# Tuning an antibody against DNA polymerase III subunit beta

The starting design was an antibody Fv that sat across the strands, loops and a helix of its target, bacterial DNA polymerase III subunit beta (possibly just one domain of it). Structures and binding outcomes here were all computed, never measured.

Target: MGLIIESTENKKILITGTDIELQTLYGRVEFAARANGKTLEIALSTFASLEAFEAKASVITTSVPMGNLNVELEAGQAQDLDNSLMYMKAALEQEGYSVIIEE

Starting design: VH: EVQLVESGGVVVQPGGSLRLSCAASGFSVSMYNMSWVRQAPGKGLEWVSLIQPVRGTTYYADSVKGRFTISRDNSKNSLYLQMSSLRAEDTALYYCASGGPGGFSSLGFAMAVWGKGTTVTVSS VL: DIQMTQSPSSLSASVGDRVTITCQASQVIYDELNWYQQKPGKAPKLLIYDATKLHTGVPSRFSGSGSGTDFTFTISSLQPEDIATYYCQQSDDFPWTFGPGTKVDIK

This is the structural model for those sequences.
């Protein structure tokens, strides 16, 4: 499962160090549960497409932020992939991208 | 380059109000925990407030609850601290601090990026 | 609130000496413990995160150990540029809290 990250009228996807625009990126998340049970670490890796990811291509560095997102979970939320995808989608939408969770 | 720059510190009277600003560059404030940390003259560090990524849940030190409000403006890539009902004990150098960009499992909730601080003096 | 203590409050040592600072939390904080260096007139600098992990660009003479409530910060061979105040800080529960600091000087 991954993320389809799409440019919008107000937020373009630019390859780092260039003026080259992409319409979409494919995102993969990894998560790590902290021992304290309170927090979820979420890492985003981006690829040119689902096909690139499946072909084991390298990550692509763009204006879409990649990094270690650390969130305090609400009571009853699991430290799992579904919540990790949901939090990363929301964060990227707050940056102005359109994001779809893909199976 | 990753950078935080604070501004807005001045001399203010007790009971007064003041808003501090922190401009971020090299990363997006919405993707990381953003904190204010203060240091009174000759004293240690005191964490003041934090705003979380995504939902923007806020937390405060007990000493400032009800008087200070942390906020962010993603369009300006900036963090704010609105202070009211200021007291002499709020006199300090105020730092903006963040986890900032890092790799997976790299930093947890550590504060890797710091500004130079802005001085607030509460005096008659 | 989680109270953090540090020992000693200050120390003086010679260049090349091994320096050890301890930090204690009032409750279990697992590995949610960070160490910062602050030189006079400068912003704090992160050295160690998650109790034991060295932050990027930090010299290997700095190290951290411990878990739970008892933590140790070590400088294996003190250098002149290590004159600073060192703070531990817990990030397990809000409000986040710092230790009172340990001032390190050269004899």
């Amino acid at each position: 499962m991954g993320l389809i990250i799409e440019s919008t009228e107000n937020k373009k996807i630019l390859i780092t160090g260039t003026d080259i625009e992409l319409q979409t990126l494919y995102g993969r998340v990894e998560f790590a549960a902290r021992a304290n049970g309170k927090t979820l670490e979420i890492a985003l890796s981006t690829f040119a497409s689902l096909e690139a990811f499946e072909a084991k291509a390298s990550v692509i560095t763009t204006s879409v932020p990649m990094g270690n997102l650390n969130v305090e979970l609400e009571a009853g939320q699991a430290q799992d992939l579904d919540n990790s995808l949901m939090y990363m989608k929301a964060a990227l939408e707050q940056e102005g991208y359109s994001v779809i969770i893909e199976e | 380059e990753v950078q935080l720059v604070e501004s807005g510190g001045v001399v203010v009277q007790p009971g007064g109000s003041l808003r501090l600003s922190c401009a971020a560059s090299g990363f997006s404030v919405s993707m990381y925990n953003m904190s204010w940390v203060r240091q009174a003259p000759g004293k240690g560090l005191e964490w003041v407030s934090l705003i979380q990524p995504v939902r923007g849940t806020t937390y405060y030190a007990d000493s400032v609850k009800g008087r200070f409000t942390i906020s962010r403006d993603n369009s300006k890539n900036s963090l704010y601290l609105q202070m009211s009902s200021l007291r002499a004990e709020d006199t300090a150098l105020y730092y903006c601090a963040s986890g900032g960009p890092g790799g997976f499992s790299s930093l947890g909730f550590a504060m890797a990026v710091w500004g130079k601080g802005t001085t607030v003096t509460v005096s008659s | 609130d989680i109270q953090m203590t540090q020992s000693p409050s200050s120390l003086s040592a010679s260049v090349g000496d091994r320096v050890t600072i301890t930090c204690q939390a009032s409750q279990v904080i697992y590995d949610e413990l960070n160490w910062y260096q602050q030189k006079p007139g400068k912003a704090p600098k992160l050295l160690i995160y998650d109790a034991t992990k060295l932050h990027t660009g930090v010299p290997s003479r700095f190290s951290g150990s411990g878990s739970g409530t008892d933590f140790t910060f070590t400088i294996s061979s003190l250098q002149p540029e290590d004159i600073a105040t060192y703070y531990c800080q817990q990030s397990d529960d809000f409000p986040w809290t710092f230790g009172p600091g340990t001032k390190v000087d050269i004899k």

H: and L: mark the antibody's heavy and light chains, each numbered sequentially, and unprefixed residues belong to the target. CDR-H1 and CDR-H2 lay against the helix carrying Tyr87, Ala91 and Glu95, while CDR-H3 met the strand around Asn70. Acidic light-chain residues paired with Arg34 and Lys38 in a target loop. Each candidate was made from, and compared with, the best design so far, called the template.

1. My guess from the modelling was that aspartate in place of L:Glu32 left binding about unchanged. The shorter acid in CDR-L1 kept the salt bridge to Arg34. Elsewhere, H:Ser106 settled against Glu41 and L:Asp92 lost a hydrogen bond to Asn36. The template stayed.

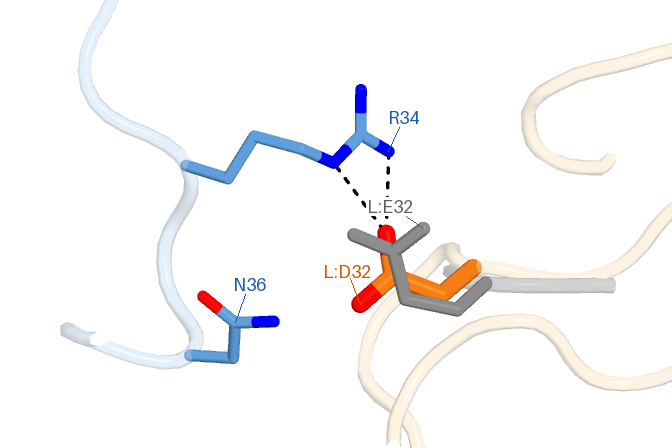
Aspartate in place of L:Glu32 near Arg34 and Asn36, with the old side chain gray, the new one orange and target residues blue. Each close-up shows one of several predicted models, with close polar atoms joined by dashes; the discussion ignores those that don't recur across predictions.

2. Should the binder carry phenylalanine in place of H:Met31, the prediction went, its affinity would rise sharply. Methionine in CDR-H1 had rested on Pro65 and Ala91. The ring kept both and also reached Leu69 and Met88, probably filling this hydrophobic patch between helix and strand more completely. This became the template.

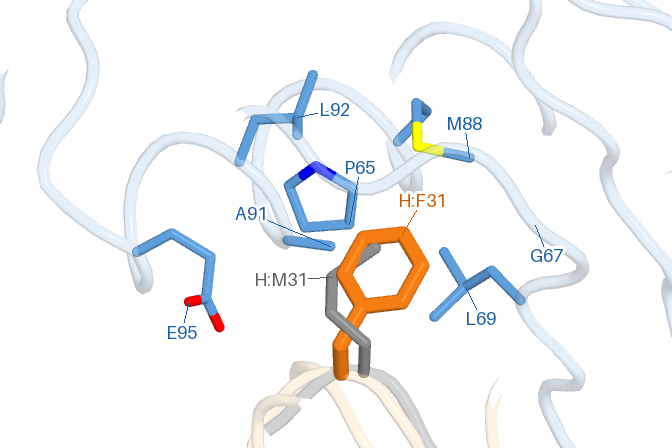
Phenylalanine in place of H:Met31, with Pro65, Leu69, Met88 and Ala91.

3. The candidate with arginine in place of H:Ser106 and aspartate in place of L:Glu32 was a keeper, predicted to bind better. In CDR-H3, serine's hydrogen bond to Glu41 gave way to a salt bridge with Glu30 and packing against Ala32 and Asn68. L:Asp32 still held Arg34, though L:Asp92 let go of Lys38. The new charge pair plausibly helped, but arginine was never tried alone. Both mutations entered the template.

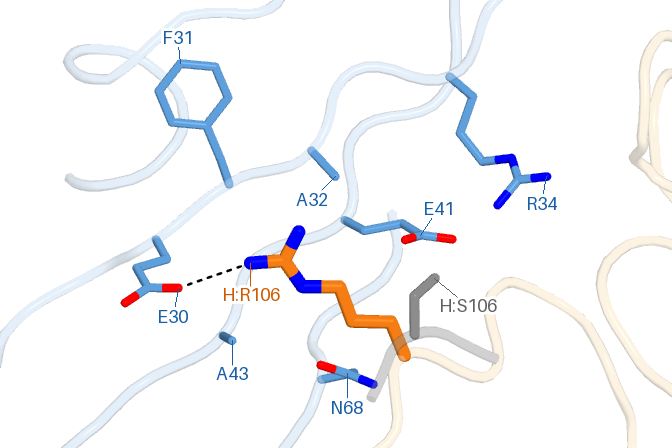
Arginine in place of H:Ser106, with Glu30, Ala32, Glu41 and Asn68.

4. Honestly, tryptophan in place of H:Tyr32 with phenylalanine in place of H:Gly108 looked like a big step backward in predicted binding. The tyrosine had grazed Pro65 and Asn68, and the glycine's backbone had hydrogen-bonded to Asn70. The candidate could not be placed reliably and was dropped. Either larger side chain may have crowded the strand.

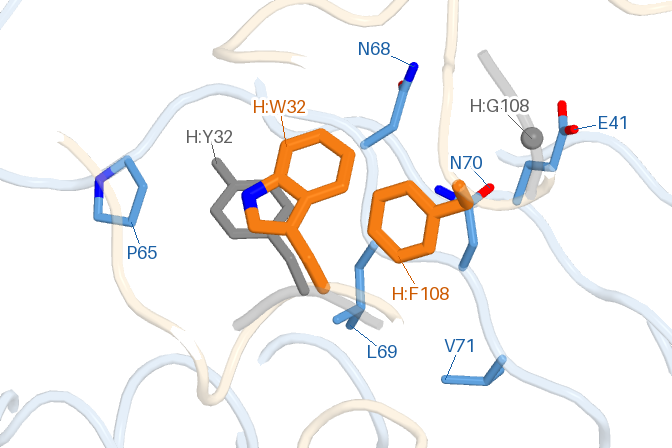
Phenylalanine in place of H:Gly108 and tryptophan in place of H:Tyr32, laid onto the template's pose near Pro65, Asn68 and Asn70.

5. Going by the model, leucine in place of H:Phe109 greatly weakened binding. The CDR-H3 ring had lain on Thr39 and Asn70, and without it no convincing pose emerged. Leucine is hydrophobic too, so the ring's broad, flat shape probably mattered. Phenylalanine stayed.

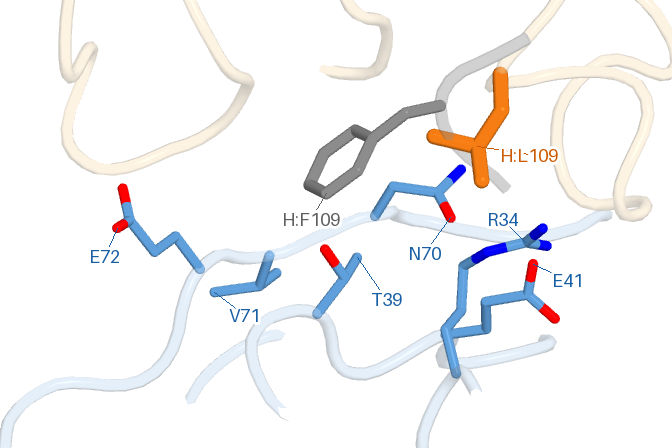
Leucine in place of H:Phe109, with Thr39 and Asn70.

6. With glycine in place of H:Phe31 and glutamine in place of L:Asp50, affinity was expected to fall steeply. The pair removed the ring from the Leu69 and Met88 patch and took away a CDR-L2 salt bridge to Arg34, along with a possible repulsion from Glu41. The binding position became uncertain, and either loss could have been responsible. Neither mutation was kept.

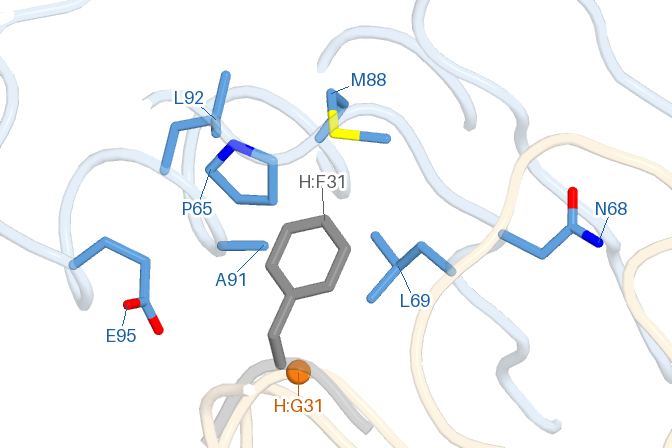
Glycine in place of H:Phe31, laid onto the template's pose near Pro65, Leu69, Met88 and Ala91.

7. The candidate with threonine in place of H:Asn33 and tryptophan in place of H:Phe104 was one to drop, modelled to bind worse. Asparagine had hydrogen-bonded to the backbone of Asn70, which threonine only brushed. Tryptophan skimmed Asn68 much as phenylalanine had skimmed Val59 and Met66. H:Tyr59 gained a hydrogen bond to Glu72 as H:Gln52 lost one. The missing Asn70 bond was a plausible cause, though it was not isolated.

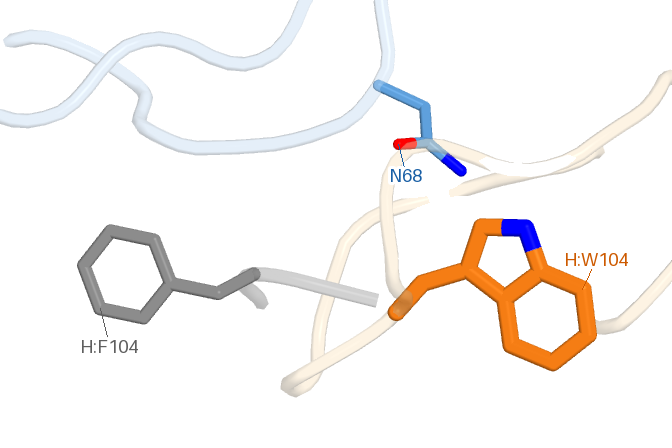
Tryptophan in place of H:Phe104 near Asn68, with the old binder laid onto the new pose.

8. Frankly, glycine in place of H:Arg55 looked like a setback for predicted binding. This CDR-H2 arginine had packed against Glu74 and Tyr87, forming a salt bridge with one and a hydrogen bond with the other. Glycine merely grazed Gln94, and H:Val54 lost its backbone bond to that residue. Both reach and charge seemed useful, and arginine stayed.

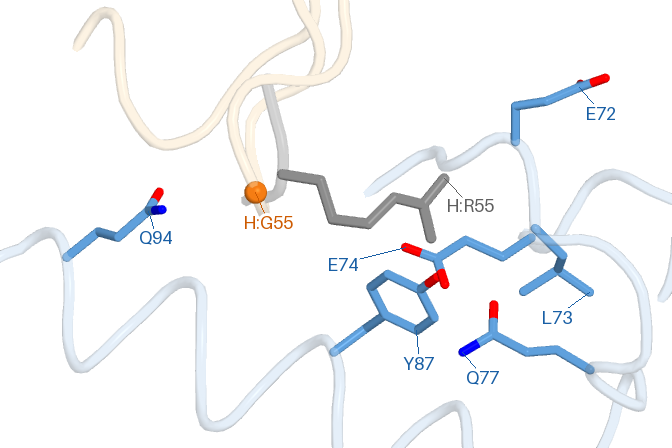
Glycine in place of H:Arg55, with Glu74, Tyr87 and Gln94.

9. My reading of the prediction was that methionine in place of H:Phe31 weakened binding. The restored methionine lay on Ala91 and Glu95, giving up Pro65, Leu69 and Met88, while H:Val54 traded Tyr87 for Leu69 and Ala90. A flexible chain again seemed to cover the patch less well than a ring, so phenylalanine remained.

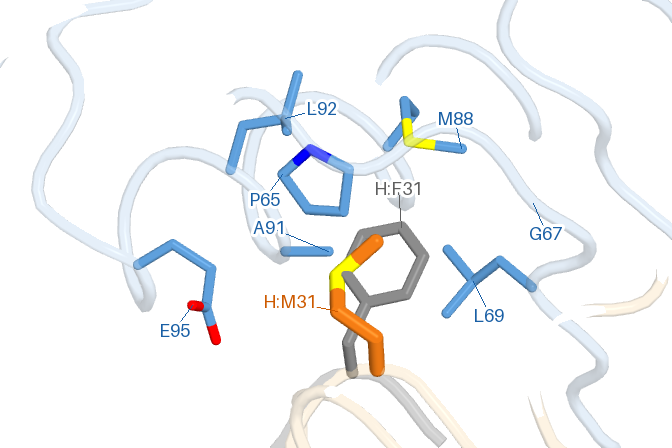
Methionine in place of H:Phe31, with Leu69, Met88, Ala91 and Glu95.

10. Should the binder carry valine in place of H:Phe104, its computed affinity would hold roughly steady. The CDR-H3 ring had only brushed Val59 and Met66, and valine made no lasting contact, so there was apparently little to lose. The template was unchanged.

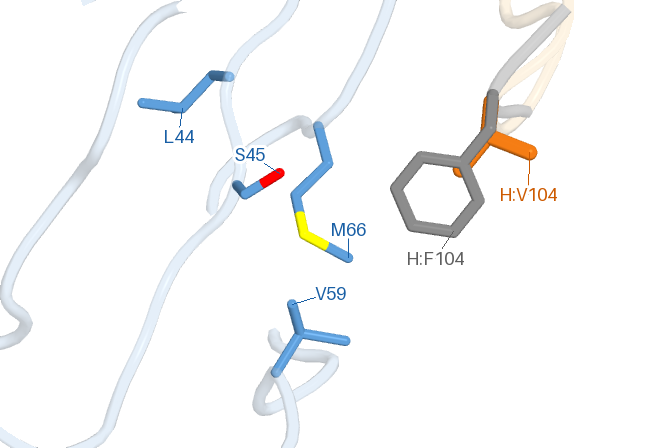
Valine in place of H:Phe104, with Val59 and Met66.

11. The candidate with tyrosine in place of H:Pro101 was a discard, predicted to bind worse. Proline had sat lightly against Gly67 and Asn68, whereas tyrosine found no steady partner. New packing elsewhere, including H:Tyr32 on Gly67 and H:Phe104 on Ser45, left the decline unexplained. Perhaps proline's rigidity had helped shape CDR-H3.

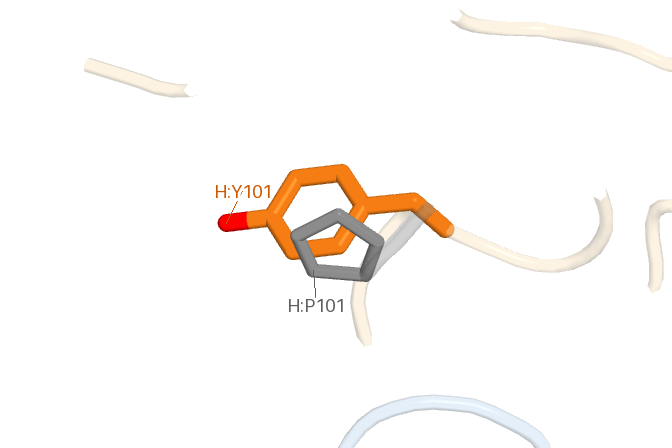
Tyrosine in place of H:Pro101, with no target residue close enough to be drawn.

12. Honestly, lysine in place of H:Val54 with asparagine in place of L:Asp31 looked like a major loss in modelled binding. Valine had nestled against Tyr87 and Ala91, and aspartate had paired with Arg34. No trustworthy pose remained. Putting a charge on a hydrophobic surface or removing a salt bridge could each have hurt, and both mutations were rejected.

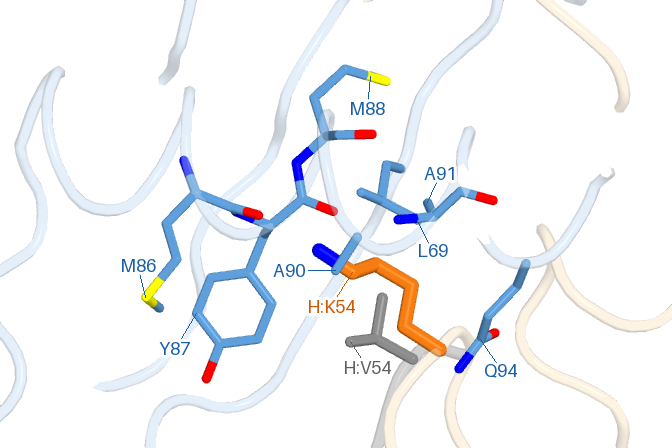
Lysine in place of H:Val54, laid onto the template's pose near Tyr87, Ala91 and Gln94.

13. My guess from the model was that leucine in place of H:Phe104 with histidine in place of L:Tyr30 strengthened binding. Leucine had no stable contact where phenylalanine had made glancing ones, and histidine in CDR-L1 packed against Ala35 and Asn36 just as tyrosine had. The contacts did not explain the gain. The pair went into the template together.

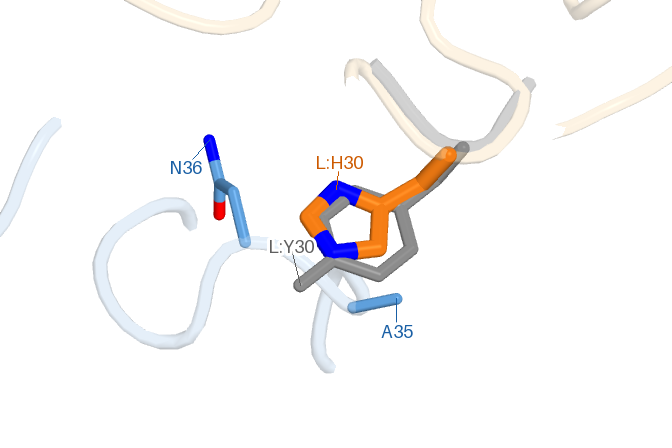
Histidine in place of L:Tyr30, with Ala35 and Asn36.

14. Given tyrosine in place of H:Ser30 and glutamate in place of H:Gly99, the binder's affinity was predicted to fall. Serine's hydrogen bond to Glu95 gave way to a faint touch on Gln94 and Glu95. Glutamate bonded to Asn70 where glycine had made no regular contact, but may have paid a price for bringing charge or bulk to the base of CDR-H3. The template stood.

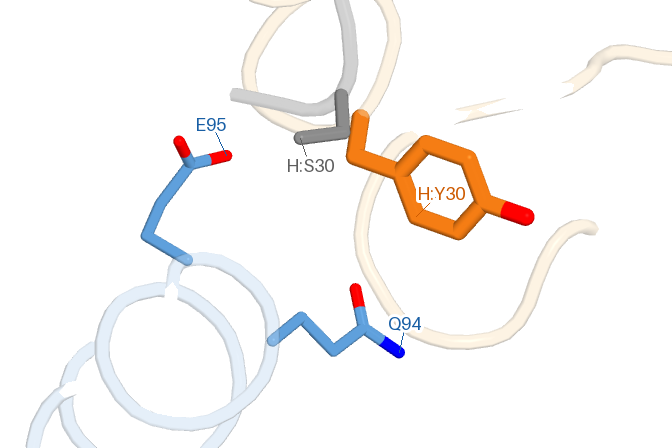
Tyrosine in place of H:Ser30, with Gln94 and Glu95.

15. The candidate with arginine in place of H:Tyr32 was a clear reject, computed to bind far worse. Tyrosine had only skirted Pro65, Gly67 and Asn68, yet the model could not settle on a pose for the mutant. Such light contacts hardly explained that, so the tyrosine may have been supporting the antibody's own loops.

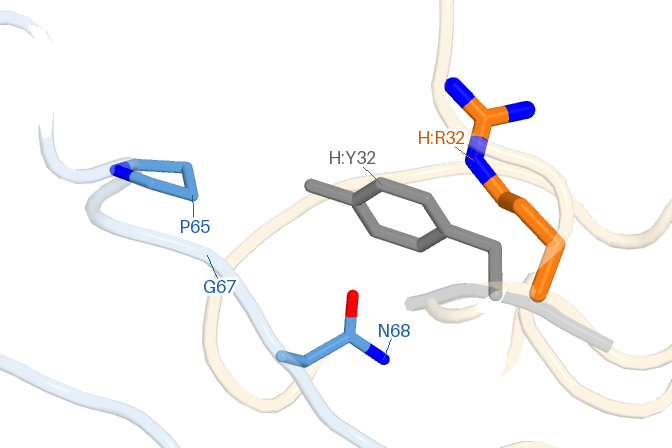
Arginine in place of H:Tyr32, with Pro65, Gly67 and Asn68.

16. Candidly, tyrosine in place of H:Ser30 with threonine in place of L:Asp31 looked like a long step backward in predicted binding. The original residues had supplied a hydrogen bond to Glu95 and a salt bridge to Arg34, which neutral threonine could not form. The candidate had no dependable pose and was set aside.

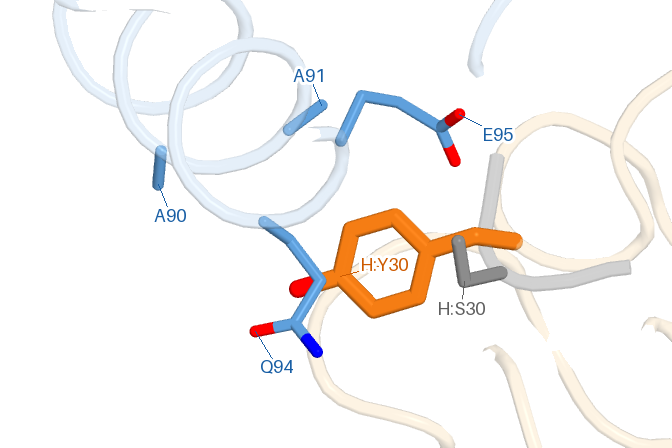
Tyrosine in place of H:Ser30, with Ala91, Gln94 and Glu95.

17. My take was that tyrosine in place of H:Ser30, on its own, left predicted binding about the same, so the template stayed. The Glu95 hydrogen bond went, and backbone bonding to Asn68 shifted from H:Ser105 to H:Gly100 and H:Leu107. This suggested that the losses in candidates 14 and 16 came from the mutations at H:Gly99 and L:Asp31, alone or combined with the tyrosine.

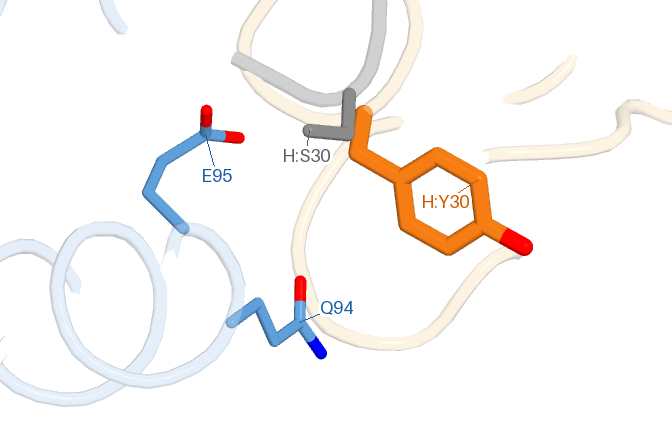
Tyrosine in place of H:Ser30, with Gln94 and Glu95.

The best design was candidate 13, carrying H:Phe31, H:Leu104, H:Arg106, L:His30 and L:Asp32. It was predicted to bind far better than the start, with moderate confidence in the modelled interface.

Final design: VH: EVQLVESGGVVVQPGGSLRLSCAASGFSVSFYNMSWVRQAPGKGLEWVSLIQPVRGTTYYADSVKGRFTISRDNSKNSLYLQMSSLRAEDTALYYCASGGPGGLSRLGFAMAVWGKGTTVTVSS VL: DIQMTQSPSSLSASVGDRVTITCQASQVIHDDLNWYQQKPGKAPKLLIYDATKLHTGVPSRFSGSGSGTDFTFTISSLQPEDIATYYCQQSDDFPWTFGPGTKVDIK

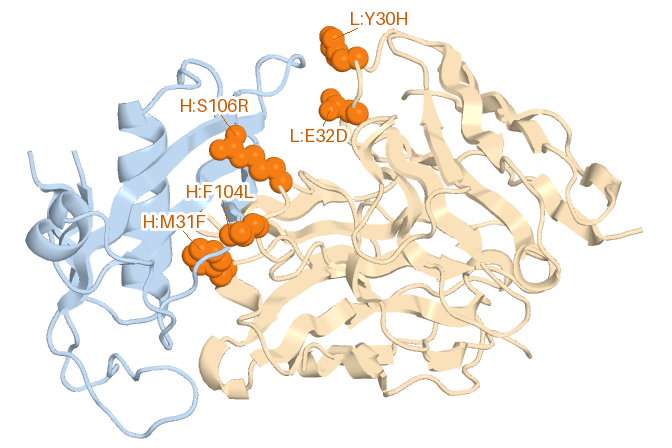
The final complex, with the target pale blue, the binder pale orange and side chains that differ from the start as orange spheres.

For this target, the predictions favored aromatic rings at H:31, on the patch formed by Pro65, Leu69, Met88 and Ala91, and at H:109, over Thr39 and Asn70. They also favored matched charges, with H:Arg55 facing Glu74 and acidic light-chain residues, notably L:Asp31, around Arg34. H:Arg106 facing Glu30 came with a gain, though only as part of a pair. On similarly paired evidence, it seemed best to keep hydrophobic H:Val54 against the helix, H:Asn33 and H:Gly108 bonded to Asn70, and glycine at H:99.

H:30, H:104 and the length of the acid at L:32 had some latitude. The predictions argued against giving up either key ring, removing the charge at H:55 or L:31, or treating H:Tyr32 and H:Pro101 as spare because they made so little contact with the target.